Mutating a nanobody against a histone acetyltransferase

The target is a histone acetyltransferase, or a domain of one: MKVNIADLHPTQLYLSEKKLQDIQMLYQSAETNQVDPISILAFGDCLLITDGHHRAYQALLAGRDTISAEWDRDGGDELYHLYAQACEERKIYSVFDLEDRILAQDGYEAKWYNWCDGFNQAATLLLKR

The starting design is a 122-residue nanobody: QVQLVESGGGLVQAGGSLRLSCAASGLTFRYSPLGWFRQAPGKEREFVAAIRPTGRTDYADSVKGRFTISRDNSKNTQYLQMNSLKPEDTAVYYCAAKPYGVISSADSVDYWGQGTQVTVSS

Co-folded model of the target and the binder:
């Protein structure tokens, strides 16, 4: 199905410049295959991105209003909500708000991967799972 | 530092079976989506299978009914059972992970293993 990019809410604090370049090259090729649909989860009035932040951002840069999406059928993992809240605490409400958070791959690994590892451990204590 | 180490690759005749394993360290395994991708010579890396923290699985159409992904959270290990192998399954198979969310394509993946060769002879 197609969704409005403006309705998408990130669950990720950073984007990798390398991943964006890879997707840009895929969009610019003469191939007939479409880019894979992103994965989304309904949460109140928001559509949380559970996978495909880089695809959504490239669609926004390409001037598209919509993107192909599929529902995350696994249902509500409370961890997605905590990541969405972490984005909101940093004033990240939409895909556009990621424009100042694009990192070279080594910075992405140092900041985003390490942040996620610490956040997941803290979330384990909070959720008592 | 996250590490993913694959094992179980090798040479097998068409119609045979192999089981791949991937041991993970340095991530909170029970929250991590996991998957397998493969890359044949001259081709792009392609999705094979993914398993979510909840146990839900997704498969590429080309492997449905033949391959089974599973996870053992007590051993921080995921597995790919490959049955009814075909020469077209010949590729380097990569273990894949991310800290949370869903793996649906190669750009989803945050951590890659080194790869293990699977060769299916006709």
């Amino acid at each position: 199905m197609k969704v409005n990019i403006a309705d998408l809410h990130p669950t990720q604090l950073y984007l990798s410049e390398k991943k964006l370049q890879d997707i840009q090259m895929l969009y610019q090729s003469a191939e007939t295959n479409q880019v894979d649909p992103i994965s989304i989860l309904a949460f109140g009035d928001c559509l949380l991105i559970t996978d495909g932040h880089h695809r959504a951002y490239q669609a926004l840069l390409a001037g598209r209003d919509t993107i192909s999406a599929e529902w995350d059928r696994d249902g509500g993992d409370e961890l997605y909500h905590l990541y969405a809240q972490a984005c909101e605490e940093r004033k990240i409400y939409s895909v556009f708000d990621l424009e100042d958070r694009i990192l070279a791959q080594d910075g992405y690994e140092a900041k985003w991967y390490n942040w996620c590892d610490g956040f997941n451990q803290a979330a384990t204590l909070l959720l008592k799972r | 530092q996250v590490q993913l180490v694959e094992s179980g690759g090798g040479l097998v005749q068409a119609g045979g079976s192999l089981r791949l394993s991937c041991a993970a360290s340095g991530l909170t395994f029970r929250y991590s989506p996991l998957g397998w991708f493969r890359q044949a010579p001259g081709k792009e890396r392609e999705f094979v299978a993914a398993i979510r923290p909840t146990g839900r699985t997704d498969y590429a159409d080309s492997v449905k009914g033949r391959f089974t992904i599973s996870r053992d959270n007590s051993k921080n290990t995921q597995y790919l059972q490959m049955n009814s192998l075909k020469p077209e399954d010949t590729a380097v198979y990569y273990c894949a992970a991310k800290p949370y969310g869903v793996i649906s394509s190669a750009d989803s993946v945050d951590y890659w293993g080194q790869g293990t060769q699977v060769t299916v002879s006709s």

Residues are numbered sequentially along each chain, not by an antibody scheme. Nothing here is assayed: all structures and effects on binding are computed.

The nanobody sits mainly on CDR3. Its K98, S104, D107 and S108 engage the target's charged D51 and R55, while its Y100 nestles among target T11, Y80, Y83 and W112. CDR2 faces the target loop D72–D74, and CDR1 rests against helical target residues L79, N120 and T124. Each variant is compared with the template, the best design up to that point.

1. With S105→R/S108→A, the binder is predicted to bind much less tightly, and the template stays. No reliable pose emerges. In the template, binder S105 lies against target D36, and binder S108 hydrogen-bonds to target D51 and R55. Alanine cannot make those bonds, though the bulky arginine may also be responsible.

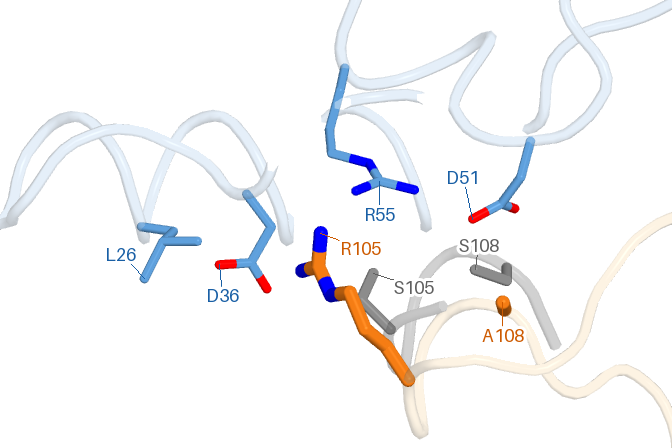
S105→R/S108→A near target D36, D51 and R55, with old side chains gray, new ones orange and target residues blue. Dashes in these pictures mark polar contacts in a single prediction; the text goes by what most predictions agree on, which may be fewer bonds.

2. T54→K probably improves binding in the model, and becomes the template. This CDR2 position trades a hydrogen bond to target D74 for contact with target D77, and binder Y31 gains contact with target N120. A positive side chain plausibly suits this acidic loop, although no salt bridge appears.

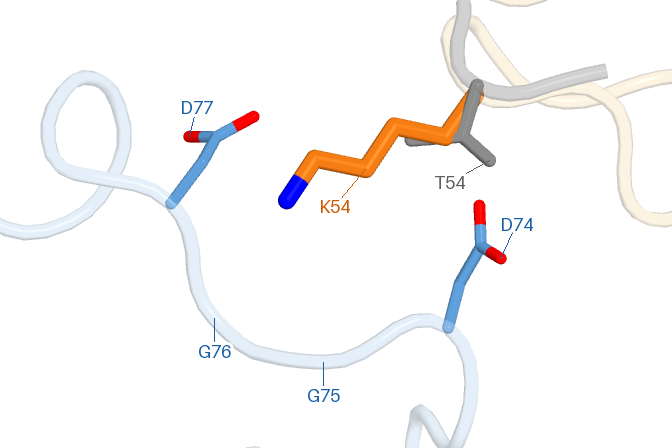
T54→K beside target D74, G75, G76 and D77.

3. Y111→W likely leaves predicted complex formation about unchanged, and is not kept. At the end of CDR3, either ring leans on target Y113, and the larger one finds no new partner.

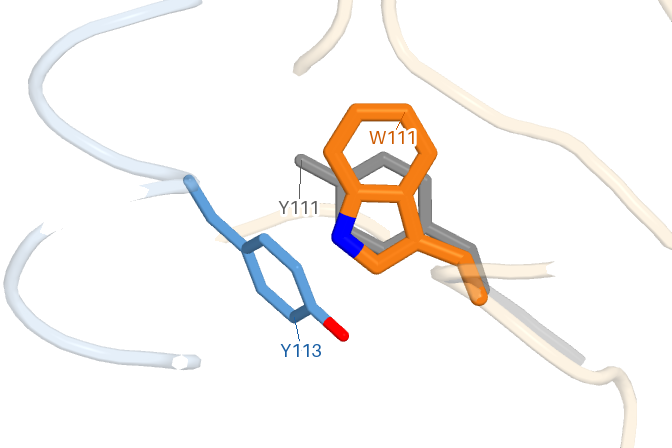
Y111→W beside target Y113.

4. The Y111→L variant, set against the template, is a weaker predicted binder and is dropped. Leucine still touches target Y113, and binder R52 even gains a salt bridge with target D74. Since tryptophan is tolerated, a flat aromatic face may suit Y113 better than a branched aliphatic one.

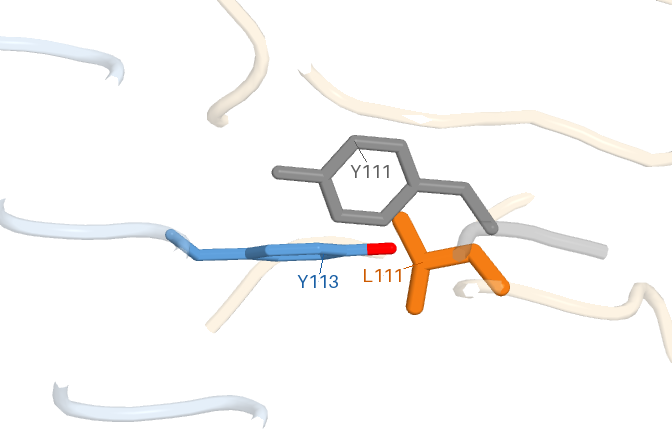
Y111→L beside target Y113.

5. With S108→P, modelled binding appears far weaker, so the template stands. Again the complex cannot be placed with confidence. Proline removes the hydroxyl that serves target D51 and R55 and also constrains the CDR3 backbone; either could explain the loss.

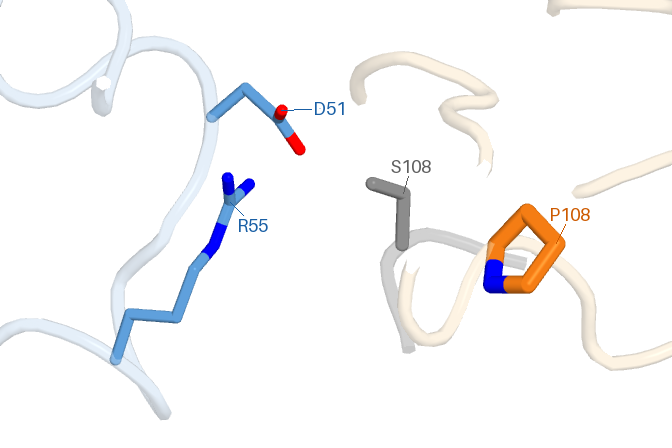
S108→P near target D51 and R55.

6. R56→Y/P99→Y probably strengthens computed binding, and both mutations enter the template. In CDR2, Y56 keeps contact with target D74 and adds a hydrogen bond and packing with target R73, where arginine brought a like charge. In CDR3, Y99 keeps proline's contacts with target C116 and N120, spreads onto Y113 and D117, and hydrogen-bonds to the Y113 backbone. Binder K98 gains a bond to the target T50 backbone, while binder G101 and S104 each lose a backbone bond. Either tyrosine could account for the gain.

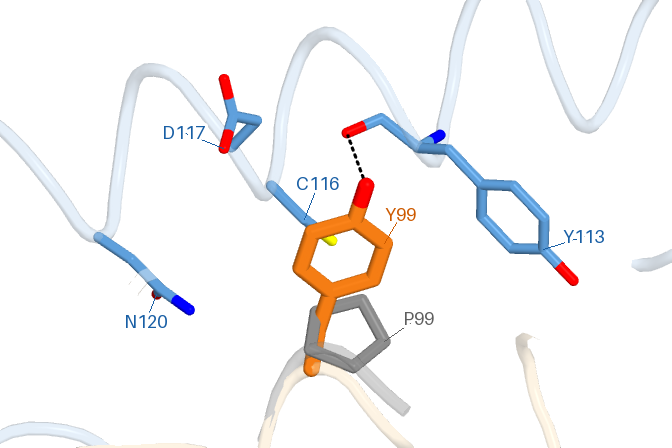
P99→Y against target Y113, C116, D117 and N120.

7. D110→A is expected to disfavor complex formation, and is not adopted. The CDR3 aspartate forms a salt bridge with target K19 and hydrogen-bonds to target Y113 through both backbone and side chain. Alanine keeps only the packing against Y113, so the lost polar contacts are a plausible cause.

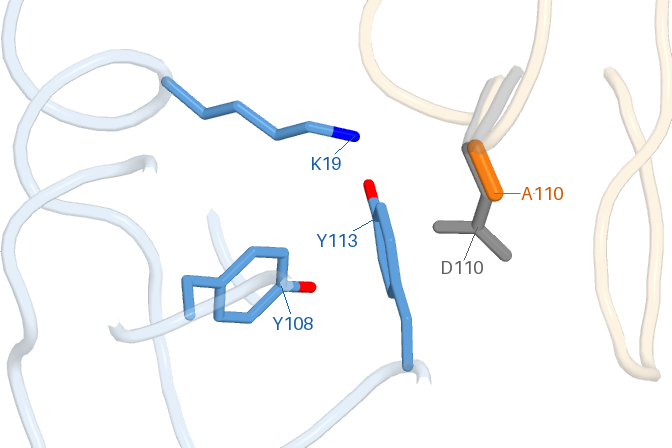
D110→A near target K19, Y108 and Y113.

8. The K98→G/Y99→R variant is a far weaker predicted binder than the template, which stays. Glycine gives up lysine's salt bridge with target D51 and its bond to the target T50 backbone. R99 holds target Y113, C116 and N120 but lets go of D117. Binder Y100 and V102 also lose bonds to target T11 and T50, suggesting that the whole loop shifts.

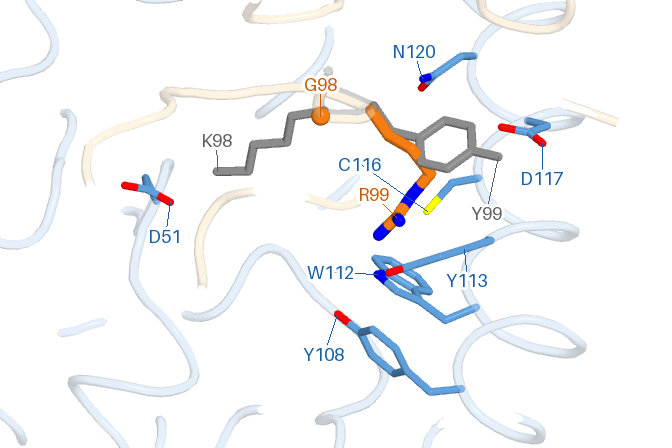
K98→G/Y99→R near target D51, Y113, C116, D117 and N120.

9. With R30→E/Y31→F, the binder is predicted to bind more tightly, and this becomes the template. CDR1 position 30 only grazes the target either way. F31 retains tyrosine's packing against target L79, N120, A123 and T124, minus a hydrogen bond to the A123 backbone. The contacts do not explain the gain. Phenylalanine may suit this partly nonpolar patch, or removing a positive charge near target R129 may help.

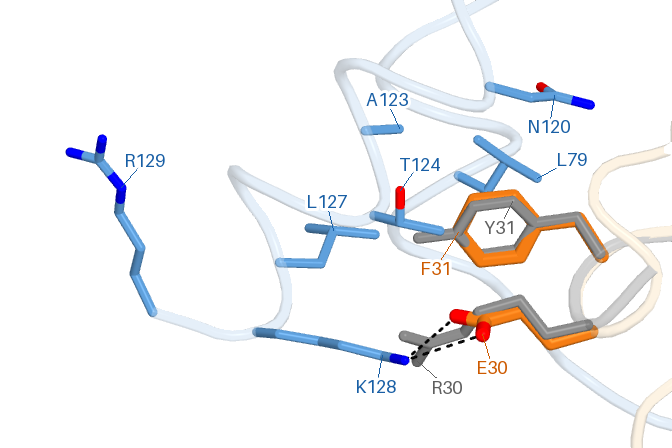
R30→E/Y31→F near target L79, N120, A123, T124 and R129.

10. Y56→H/G101→L probably impairs modelled binding severely, and is discarded. Histidine keeps target D74 but loses R73. In CDR3, leucine presses against target L79 and Y80, where glycine only brushes T50 and Y80. Meanwhile binder K98, Y100 and V102 each lose a contact, so leucine may crowd the loop, though its effect is not separated from histidine's.

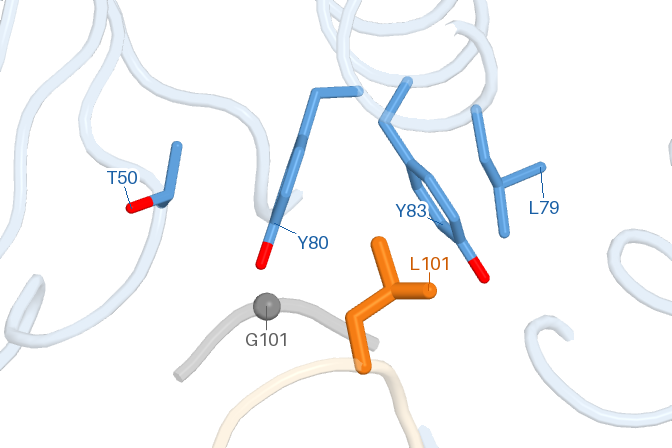
G101→L among target T50, L79, Y80 and Y83.

11. Y99→R/S108→N likely disfavors the computed complex strongly, leaving the template unchanged. R99 gains a salt bridge with target D117 but loses C116. N108 fails to reproduce serine's hydrogen bonds to target D51 and R55, and binder K98 loses its hold on target T50 and D51. The new charge pair seemingly cannot offset this disruption, though either mutation could cause it.

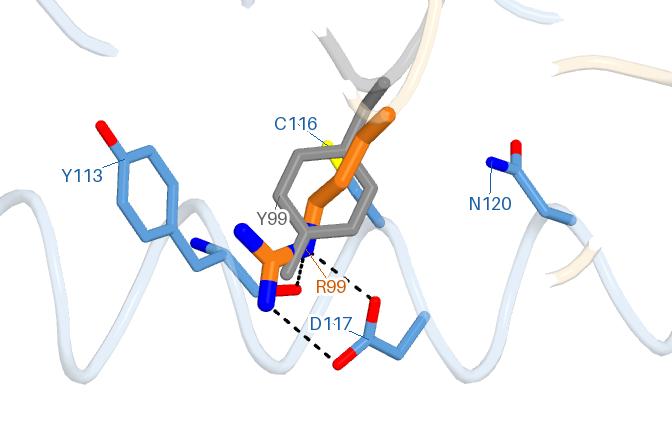
Y99→R against target Y113, C116, D117 and N120.

12. The I103→N variant, compared with the template, is a much weaker predicted binder and is set aside. Isoleucine hardly reaches target D51, and asparagine makes no lasting target contact. Yet binder K98 and V102 lose their bonds to target T50, and binder S104 its bond to target D51. The hydrophobic side chain may support the shape of CDR3, positioning its neighbors.

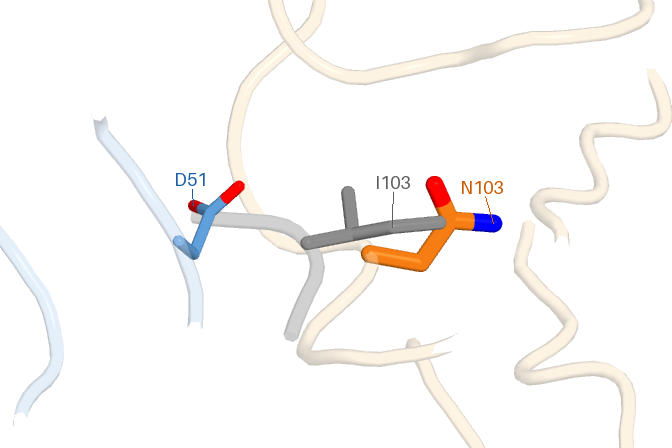
I103→N near target D51.

13. With R52→S, modelled binding appears tighter, and the mutation joins the template. The CDR2 arginine has a salt bridge with target D72, a hydrogen bond to target Y80 and contact with target D74. Serine simply hydrogen-bonds to D74. Contacts alone do not explain this result; a small side chain may fit the loop with less strain.

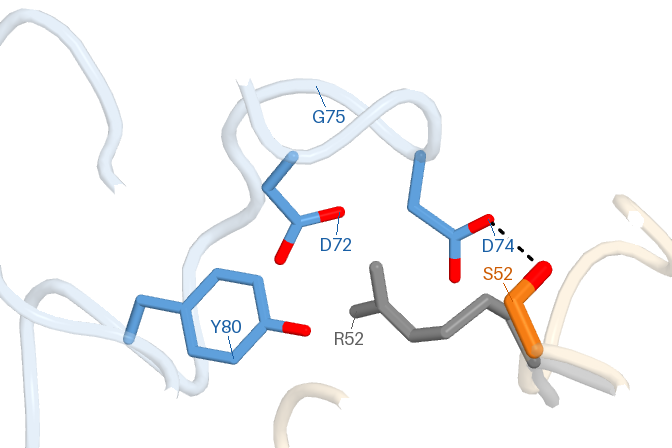
R52→S near target D72, D74 and Y80.

14. Y56→R/D107→N is predicted to impair binding, and is not carried forward. R56 forms a salt bridge with target D74 but returns a positive charge beside target R73. In CDR3, N107 keeps target K19 and I23 but loses aspartate's salt bridge and packing with target R55. Either charge change could be the cost.

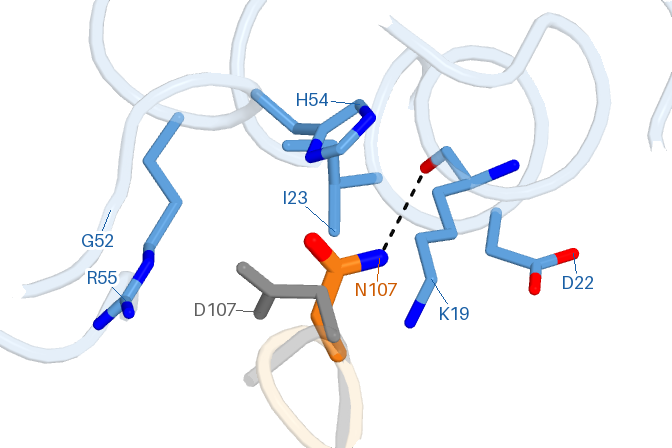
D107→N near target K19, I23 and R55.

15. T57→S/D107→G likely disfavors formation of the modelled complex, so the template stays. CDR2 position 57 keeps its backbone bond to target R73. G107 keeps its backbone bond to target K19 but loses I23 and R55, and binder S108 loses its bond to target D51. This points toward position 107, without isolating it.

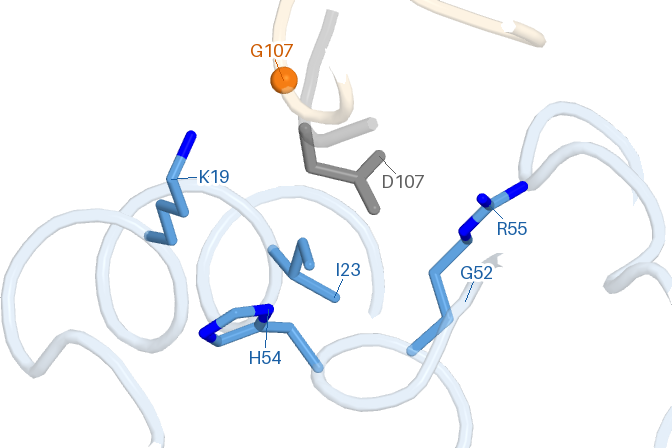
D107→G near target K19, I23 and R55.

16. The D58→F/D110→M variant is predicted to be roughly equivalent to the template, and is not kept. In CDR2, F58 replaces a salt bridge with packing against target R73. M110 loses the side-chain bond to target Y113 but, unlike alanine, retains the backbone bond. Both aspartates thus seem replaceable, unless opposing effects cancel.

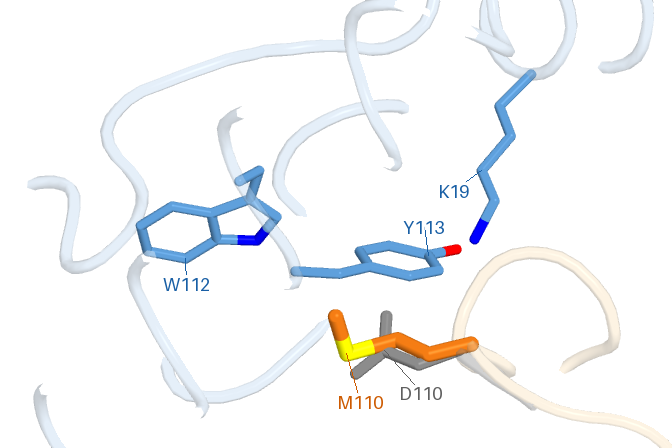
D110→M near target K19, W112 and Y113.

17. With K54→Y/D110→F, the binder is expected to bind less tightly, and the template stands. Y54 lies against target D74 and D77 but lacks the hydrogen bonds to D74 that K54 makes in this template. F110 adds contact with target W112 and keeps only the backbone bond of its hydrogen bonds to target Y113. Binder K98 and Y99 also lose bonds. The added aromatic surface apparently does not compensate.

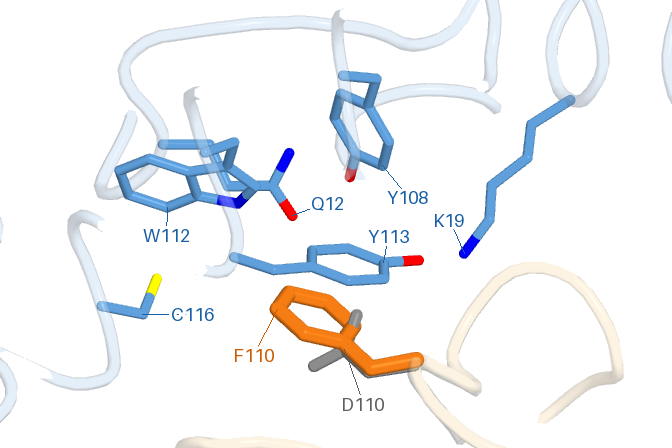
D110→F near target K19, W112 and Y113.

The best design overall is variant 13, carrying R30→E/Y31→F/R52→S/T54→K/R56→Y/P99→Y. It is predicted to bind far better than the start, with a confidently modelled interface: QVQLVESGGGLVQAGGSLRLSCAASGLTFEFSPLGWFRQAPGKEREFVAAISPKGYTDYADSVKGRFTISRDNSKNTQYLQMNSLKPEDTAVYYCAAKYYGVISSADSVDYWGQGTQVTVSS

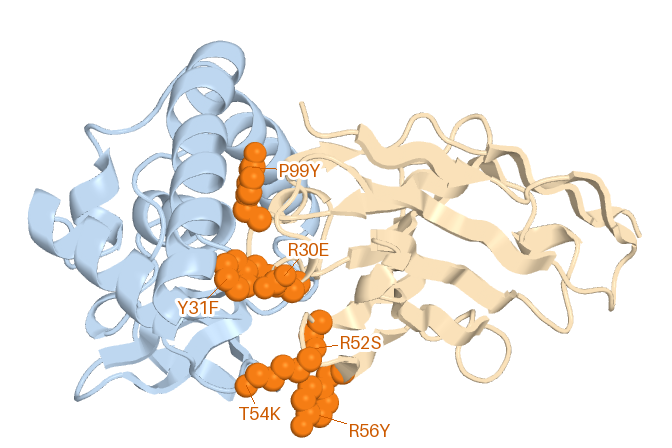
The final complex, with the target pale blue, the binder pale orange and side chains that differ from the start as orange spheres.

The predictions favor a binder whose CDR3 holds target T50, D51 and R55 through a precise polar network: lysine at 98, serines at 104 and 108, and aspartate at 107. Every variant altering 98, 107 or 108 fares worse, though only S108→P is tested alone. They also favor keeping isoleucine at 103 and, less certainly, glycine at 101, despite how little target either touches.

Around that network, the modelled interface favors aromatic binder residues: tyrosine at 99 along target Y113–N120, tyrosine or tryptophan at 111, and phenylalanine at 31, introduced together with E30. Binder Y100 is well embedded but untested. Position 110 accepts aspartate, or methionine alongside F58, but alanine is disfavored.

Against the target's D72–D77 loop, the predictions favor a small serine at binder position 52, lysine at 54 and, with less direct evidence, tyrosine at 56. They argue against adding a salt bridge or a larger side chain at the expense of the CDR3 contacts with target T50, D51 and R55.